# Fitting a minibinder to diaminopimelate epimerase

A leucine on a strand of diaminopimelate epimerase from Bacteroidales offers a binder a greasy foothold, with a valine beside it and acidic loops nearby. Here a 63-residue helical minibinder is edited against that site. Every structure and outcome comes from computation, and none is measured in an assay.

Target sequence: MSSVRLFKYSGAGNDFIVLADGFEPVGHDGVLAGDFGSEGTVSAALPEEASGYGDPEVIRRLCDRRTGFKAADGRIGADGLMMLSPSADADFRMEYYNSDGSGGMMCGNGGRCIVAFADFLGIRPAEGKAFVFEAPDGLHTGEILSRNGSRCIVRLKMIDAFGLKRVLGGRFLNTGTRHFVLFTDDVEAVDVAAKGAELRWNPEFSPEGANVNFVSPLPDGSLKIRTFEKGVEAETLACGTGITAAAIAAWNEGIPPAGQDGDIVRYRLHARTDELSVDFRPGRPDTEDSRPREVPQPGVTASDVYLTGPAERIA

Starting binder: MKIAERAEKRLGSDDPEELMESFKFLPRYVEMMYSELSDEEIERLEEVMEKLMEKYEEVMARQ

Folding the sequences together gives this model.
Amino acid sequence: MSSVRLFKYSGAGNDFIVLADGFEPVGHDGVLAGDFGSEGTVSAALPEEASGYGDPEVIRRLCDRRTGFKAADGRIGADGLMMLSPSADADFRMEYYNSDGSGGMMCGNGGRCIVAFADFLGIRPAEGKAFVFEAPDGLHTGEILSRNGSRCIVRLKMIDAFGLKRVLGGRFLNTGTRHFVLFTDDVEAVDVAAKGAELRWNPEFSPEGANVNFVSPLPDGSLKIRTFEKGVEAETLACGTGITAAAIAAWNEGIPPAGQDGDIVRYRLHARTDELSVDFRPGRPDTEDSRPREVPQPGVTASDVYLTGPAERIA
Amino acid sequence: MKIAERAEKRLGSDDPEELMESFKFLPRYVEMMYSELSDEEIERLEEVMEKLMEKYEEVMARQ
């Protein structure tokens, strides 16, 4: 019966409706139930028959690009919806839903946004500076590196990447989802809709398919990426797991990193709206002097993978 | 270490669902934080995992 205040976040152009469920008020007075005034937040009444904000019909309606939730920047709907809730063991739990109401996997853009939202709500990491949180694909950490108004820079620990192979003149790997990375001289010259669709359905990736990422090096040593997203079946603004895949593939391609500290390499990437960075340890750690518990599984392509980028509260 | 303290506090529970939830959480946490945890922290968490399973079995035997 009580109103729930809805917020809108953007991670590199990928937008999400976010809300908290199951929390008592924390930090700010009246964070629950829409005490934020009219600025950037709208409470939505649920139909009596709805099972909650996880109800597929509610999610579809809120995320609809024509008739859905209207954020302060005028953009209607969202790519998905995320719910933040208490966890007995972690700092919080998050649930992710695709815009069609189906349950989804946490993505790097969503992960950064939910960390920024937890910080906004006054939730603090139990230990150190990084939150530990539960997501549909497992546990993650996220650290707020800087805050400037409604914008944060968040360093998110991704899962290990695995299964890198050369195929079709590019690289295929799994960074939480299946990604194909193809290097080109100029991504702006690529017909992403046509070429992406062709590669997305290529028999080499059958039956699951793959997300298709076109990547070109820039003169300043960074990379530019454009992504055709499986499931959406179109070019998207940014894809956090694809940005991660592009960086790891760039290392395998022999493209110089932006920086290196010991075994950790770092790449800078420009998505359509923002710059992100990825740092990771390539391949398998040397076991000669490694602690036994650091031995990766066969097929691990990269470990200690972190995605750093912006998260912004719009409303 | 707050994660260990939370899990150790759960040993006082007689709710088998709470015990099992913490037992399932800890291996995931250790795996995720492996490169950042000290040997002593890992040993503490592994000990708690063993105690949680023992307590769970005790509680289930009483049902």

The leucine is target Leu139, initially touched by Phe25, Arg28 and Met32 from the binder's second helix. The first helix meets the target loops carrying Asp89, Asp91 and Glu127. Each trial makes substitutions in the parent sequence, the best binder so far, and is judged against it.

## Trial 1: p.Phe25Tyr

If the binder carried p.Phe25Tyr, would it bind more strongly?

Result: No, predicted binding weakens sharply. Binder Phe25 rests against target Asp89, Ala90 and Leu139, whereas the variant has no reliable placement. Tyrosine adds only a hydroxyl, which may be costly to bury here.

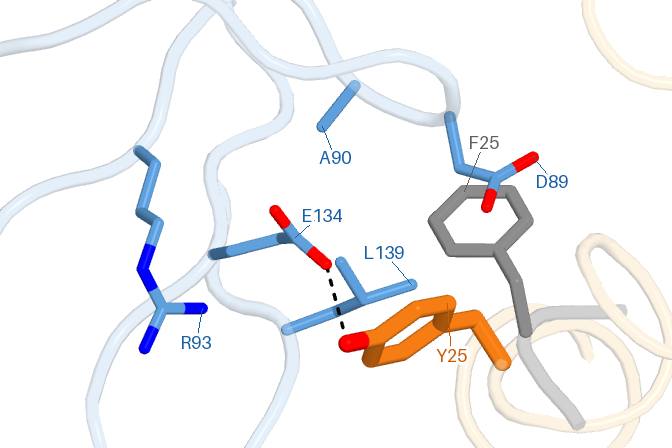
p.Phe25Tyr near target Asp89, Ala90 and Leu139, with the old side chain gray, the new one orange and target residues blue. Here and below, any dashes link polar atoms that lie close in one sampled model; the description keeps to bonds found in a majority of the models.

## Trial 2: p.Glu21Lys + p.Met32Lys

Does p.Glu21Lys + p.Met32Lys make the binder stick better?

Result: No, modelled binding gets worse. Binder Glu21 only grazes target Asp89, but Met32 lies across target Val132, Leu139, His140 and Thr141. The variant's position is uncertain. A charge may suit that largely nonpolar patch poorly, though either lysine could be responsible.

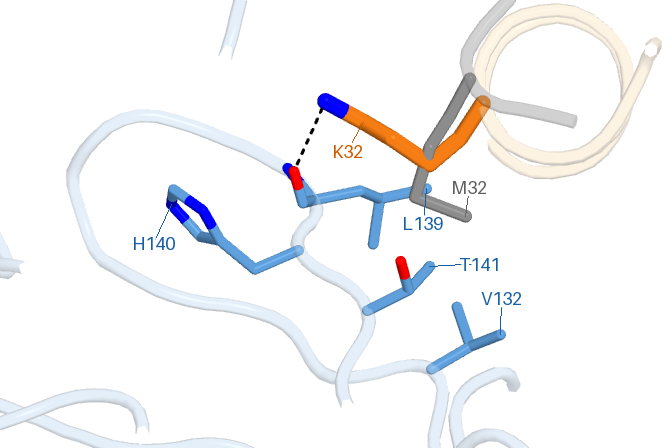
p.Met32Lys beside target Val132, Leu139, His140 and Thr141.

## Trial 3: p.Arg28Gln + p.Met33Leu

Does p.Arg28Gln + p.Met33Leu bind less or more avidly than the parent sequence?

Result: Less avidly, by prediction. In helix 2, Arg28 leans on target Leu139 and Met33 just brushes target Thr141. No dependable arrangement emerges for the variant, so the cause stays open.

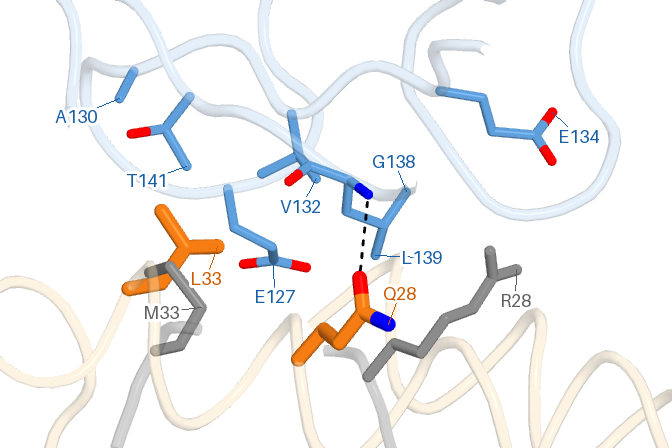
p.Arg28Gln + p.Met33Leu near target Val132, Leu139 and Thr141.

## Trial 4: p.Arg28Ala + p.Met32Leu

What is the expected outcome of p.Arg28Ala + p.Met32Leu?

Result: Predicted binding improves, and both substitutions enter the parent sequence. Binder Ala28 still touches target Leu139. Leu32 gives up target Val132 but keeps Leu139, His140, Thr141 and a backbone hydrogen bond to Lys157. These less flexible, nonpolar side chains may settle more easily against the strands, although their contributions cannot be separated.

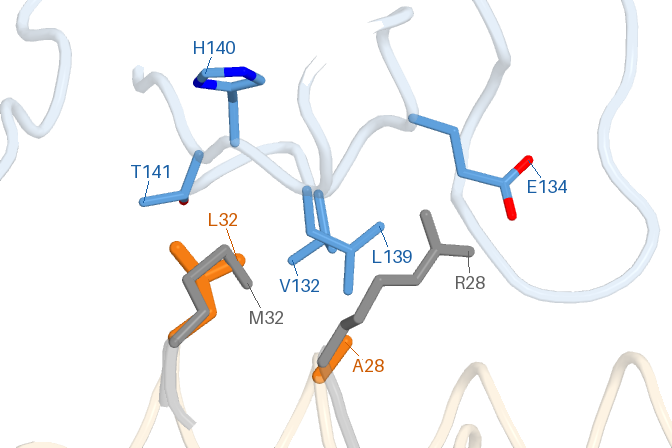
p.Arg28Ala + p.Met32Leu against target Val132, Leu139, His140 and Thr141.

## Trial 5: p.Glu46Gln

Is p.Glu46Gln expected to keep, gain or lose binding?

Result: It is expected to lose some binding. Neither side chain at this helix 3 position steadily touches the target. Elsewhere, binder Arg10 and Leu32 gain contact with target Ala88 and Lys157 respectively, while binder Tyr34 loses target Glu294. These shifts do not clearly explain the decline.

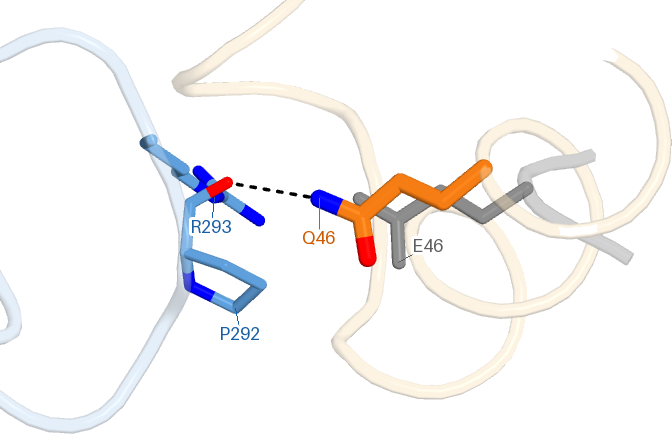
p.Glu46Gln with target Pro292 and Arg293.

## Trial 6: p.Glu31Lys + p.Leu32Arg

Would p.Glu31Lys + p.Leu32Arg strengthen binding?

Result: No, computed binding becomes much weaker. Binder Glu31 forms a salt bridge with target Arg293, and Leu32 covers the patch around target Leu139. The variant cannot be placed with confidence. Reversing one charge and burying another are both plausible penalties.

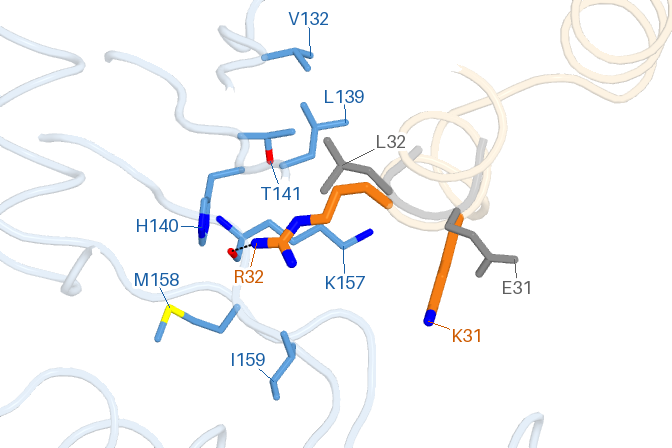
p.Glu31Lys + p.Leu32Arg near target Leu139, Thr141 and Lys157.

## Trial 7: p.Ala28Asp + p.Ile42Val

Does p.Ala28Asp + p.Ile42Val give the binder a better grip?

Result: No, the predicted grip worsens. Binder Asp28 still meets target Leu139, but sets a carboxylate against hydrocarbon. In helix 3, the shorter Val42 loses isoleucine's contact with target Arg291, and binder Tyr34 also parts from target Glu294. Either substitution could account for the loss.

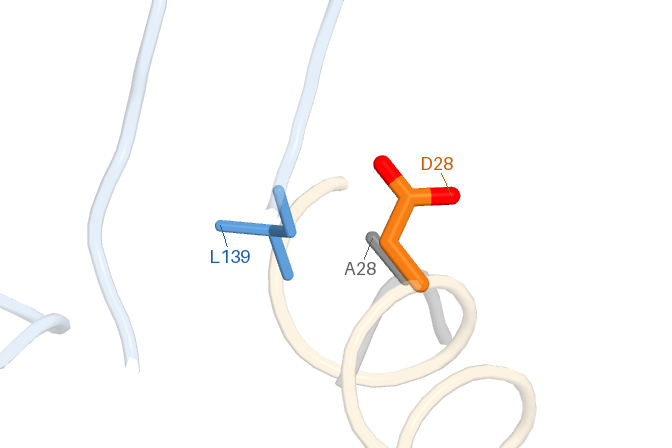
p.Ala28Asp beside target Leu139.

## Trial 8: p.Ile3Tyr

Does the p.Ile3Tyr variant bind less or more avidly?

Result: More avidly in the prediction, so Tyr3 joins the parent sequence. In helix 1, Ile3 touches target Glu127 and makes a backbone hydrogen bond to it. Tyr3 instead lies against target Asp91, Ala126 and Val132 and hydrogen-bonds to Asp91. A ring with a polar tip seems to suit this mixed surface, even though binder Tyr34 loses target Glu294.

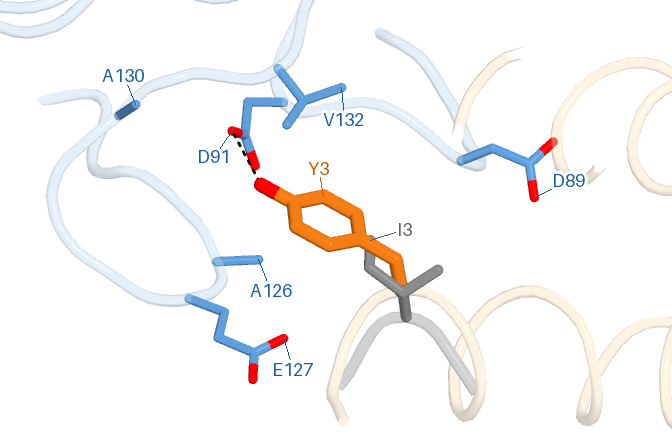
p.Ile3Tyr among target Asp91, Ala126, Glu127 and Val132.

## Trial 9: p.Lys2Phe + p.Phe25His

How is p.Lys2Phe + p.Phe25His expected to compare with the parent sequence?

Result: Modelled binding is severely impaired. Binder Lys2 sits against target Ala126 and Glu127, and Phe25 spans target Asp89, Ala90 and Leu139. The variant finds no convincing fit. Histidine, like tyrosine, may be too polar at position 25, but removing a lysine beside an acidic residue could also matter.

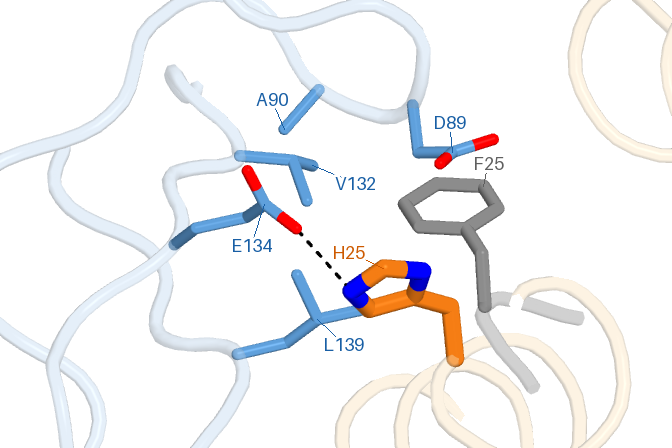
p.Phe25His near target Asp89, Ala90 and Leu139.

## Trial 10: p.Arg6Trp + p.Met33His

Should p.Arg6Trp + p.Met33His keep, gain or lose binding?

Result: It is predicted to lose a great deal. Binder Arg6 forms a salt bridge with target Asp91 and hydrogen-bonds to the backbone of Asp89 and Ala90, a network tryptophan cannot reproduce. Binder Met33 hardly reaches the target, so the arginine is the likelier loss, but it is not changed alone and the variant's placement is unreliable.

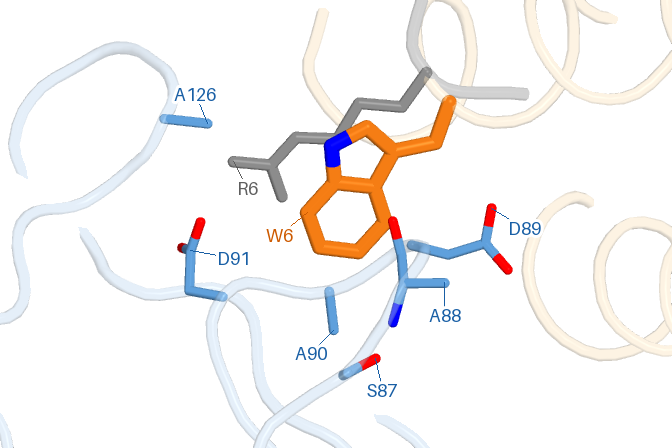
p.Arg6Trp, overlaid on the earlier design's pose, near target Asp89, Ala90 and Asp91.

## Trial 11: p.Tyr3Ser + p.Ser35Arg

If the binder carried p.Tyr3Ser + p.Ser35Arg, would it hold more tightly?

Result: No, predicted binding falls steeply. Binder Ser3 trades tyrosine's contacts for a backbone hydrogen bond to target Glu127, while Arg35 turns a hydrogen bond with target Asp304 into a salt bridge. Binder Tyr29 gains a hydrogen bond to target Glu127, and binder Arg6 loses one to target Ala90. The missing ring may outweigh the gains.

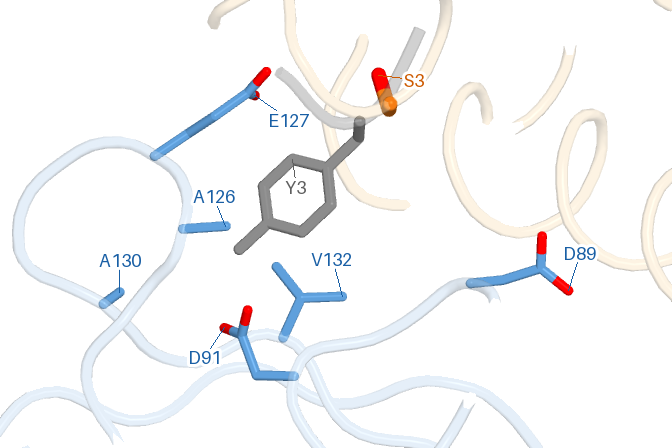
p.Tyr3Ser among target Asp91, Ala126, Glu127 and Val132.

## Trial 12: p.Tyr3Trp + p.Ser22His

Does p.Tyr3Trp + p.Ser22His help the binder stick?

Result: No, computed binding is worse. Binder Trp3 adds contact with target Ala90 and Glu127 but lacks the hydrogen bond to Asp91. His22 keeps serine's hydrogen bond to target Asp89. Target Ala126 exchanges binder Lys2 for Arg6, and binder Glu46 gains a salt bridge to target Arg291. The extra contacts may not repay the lost hydroxyl, though histidine could contribute.

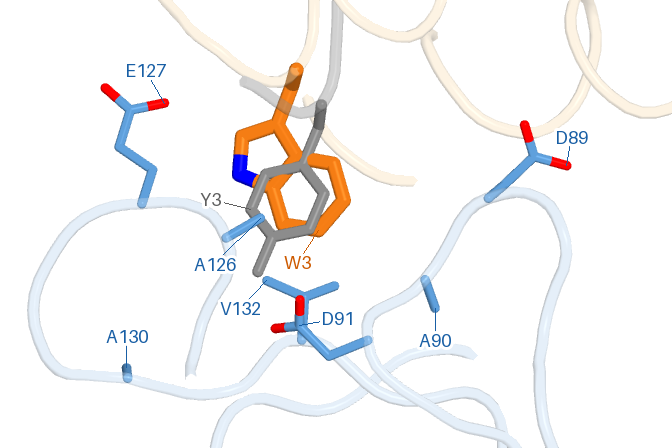
p.Tyr3Trp among target Ala90, Asp91, Ala126, Glu127 and Val132.

## Trial 13: p.Tyr29Met

Is p.Tyr29Met a less or more avid binder than the parent sequence?

Result: Far less avid, as modelled. Tyr29 in helix 2 rests on target Val132, whereas methionine merely skims Leu139. This lone substitution suggests that the broad ring covers the strand in a way a flexible chain cannot.

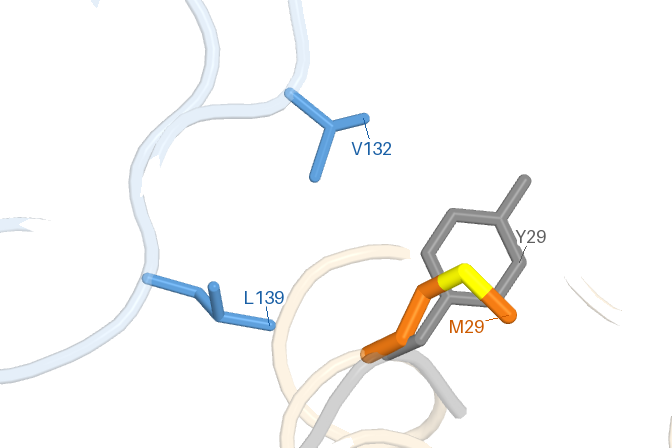
p.Tyr29Met beside target Val132 and Leu139.

## Trial 14: p.Lys2Glu + p.Leu32Gln

What outcome is expected for p.Lys2Glu + p.Leu32Gln?

Result: Predicted binding is impaired. Binder Glu2 keeps lysine's contacts but brings negative charge beside target Glu127. Gln32 gains a hydrogen bond to the backbone of target Leu139 yet loses His140 and Thr141. Repulsion, reduced packing or both may be responsible.

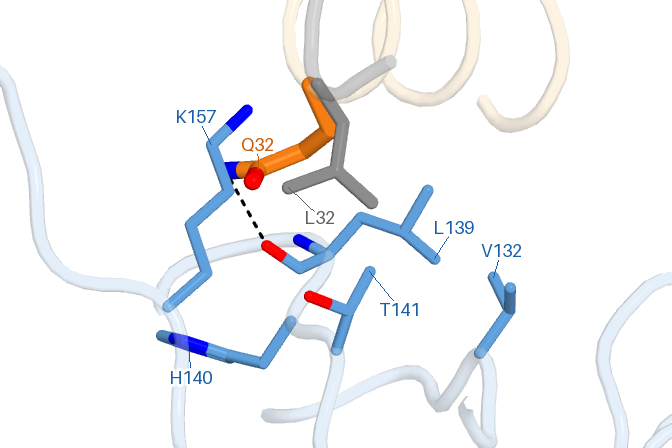
p.Leu32Gln near target Leu139, His140, Thr141 and Lys157.

## Trial 15: p.Tyr3Ile + p.Leu32Met

Is p.Tyr3Ile + p.Leu32Met likely to keep, gain or lose binding?

Result: A large loss is predicted. Both positions revert to their starting residues. Binder Ile3 returns to target Glu127, abandoning Asp91, Ala126 and Val132, while Met32 adds packing against target Val132 and Lys157. The drop fits the value of Tyr3 seen in trial 8, but does not isolate methionine's effect.

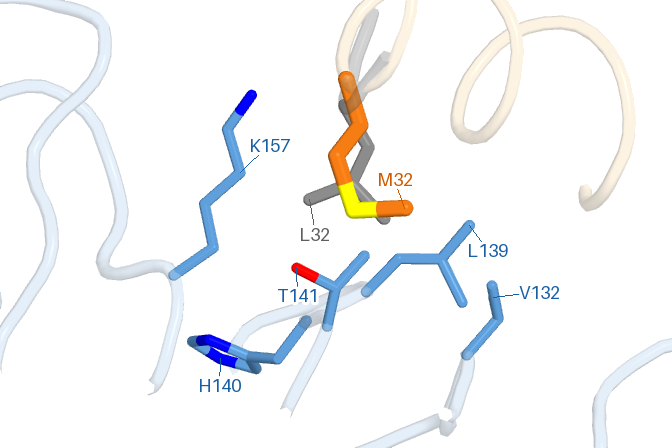
p.Leu32Met near target Val132, Leu139 and Lys157.

## Trial 16: p.Ser22Ala + p.Pro27Ala

Would binding get stronger with p.Ser22Ala + p.Pro27Ala?

Result: Yes, predicted binding strengthens, and both substitutions are kept. Binder Ala22 loses serine's hydrogen bond to target Asp89, and position 27 has no lasting target contact before or after. Elsewhere, binder Arg10 now meets target Asp89, and binder Leu32 presses against target Lys157. Alanine favors helices while proline disrupts them, so a steadier helix 2 is a plausible explanation, though neither substitution is tested alone.

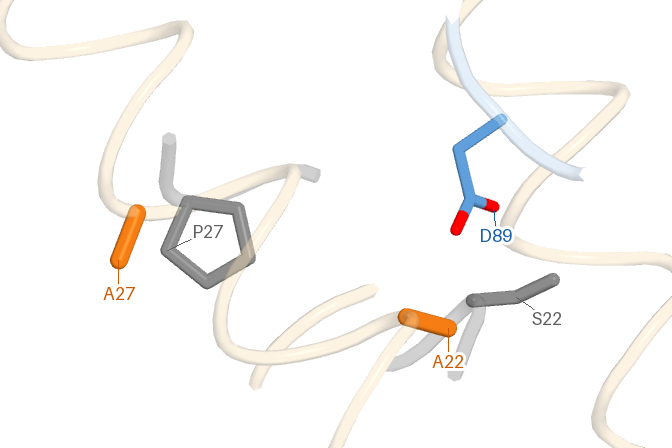
p.Ser22Ala + p.Pro27Ala with target Asp89.

## What this target wants

The best design comes from trial 16 and carries p.Ile3Tyr + p.Ser22Ala + p.Pro27Ala + p.Arg28Ala + p.Met32Leu. Its predicted binding is far better than the starting binder's, and its interface is modelled with confidence.

Final binder: MKYAERAEKRLGSDDPEELMEAFKFLAAYVELMYSELSDEEIERLEEVMEKLMEKYEEVMARQ

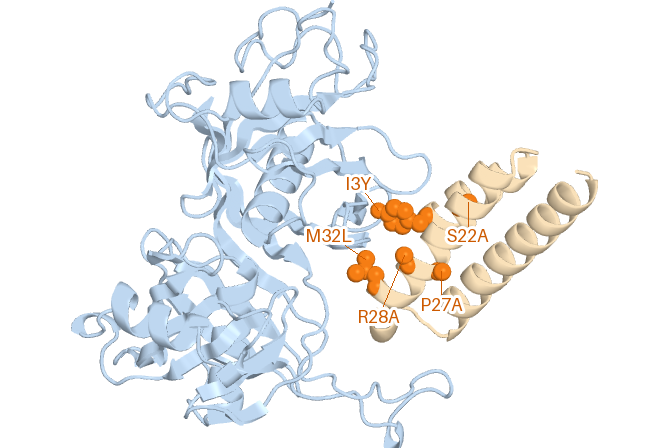
The final complex, with the target pale blue, the binder pale orange and side chains that differ from the start as orange spheres.

On the target's strands, the predictions favor hydrophobic cover from binder helix 2: Phe25 and Tyr29 over target Val132 and Leu139, with a small alanine at 28 and leucine at 32. The alanine pair at 22 and 27 may support that helix.

At the acidic loops, they favor hydrogen-bond donors and positive charge from helix 1. Binder Tyr3 and Arg6 engage target Asp91, and binder Arg10 forms a salt bridge with target Asp89. Farther along the interface, binder Ser35 and Glu36 hydrogen-bond to target Asp304 and Tyr306 respectively.

The clearest things to avoid are an added hydroxyl at 25 and methionine in place of the ring at 29, and glutamine at 46 also lowers predicted binding. Paired substitutions argue, less directly, against charged or polar residues at 32, aspartate at 28, and replacing Tyr3 or Arg6. Extra contacts alone are a poor guide: the predictions favor side chains whose chemistry matches the surface beneath them.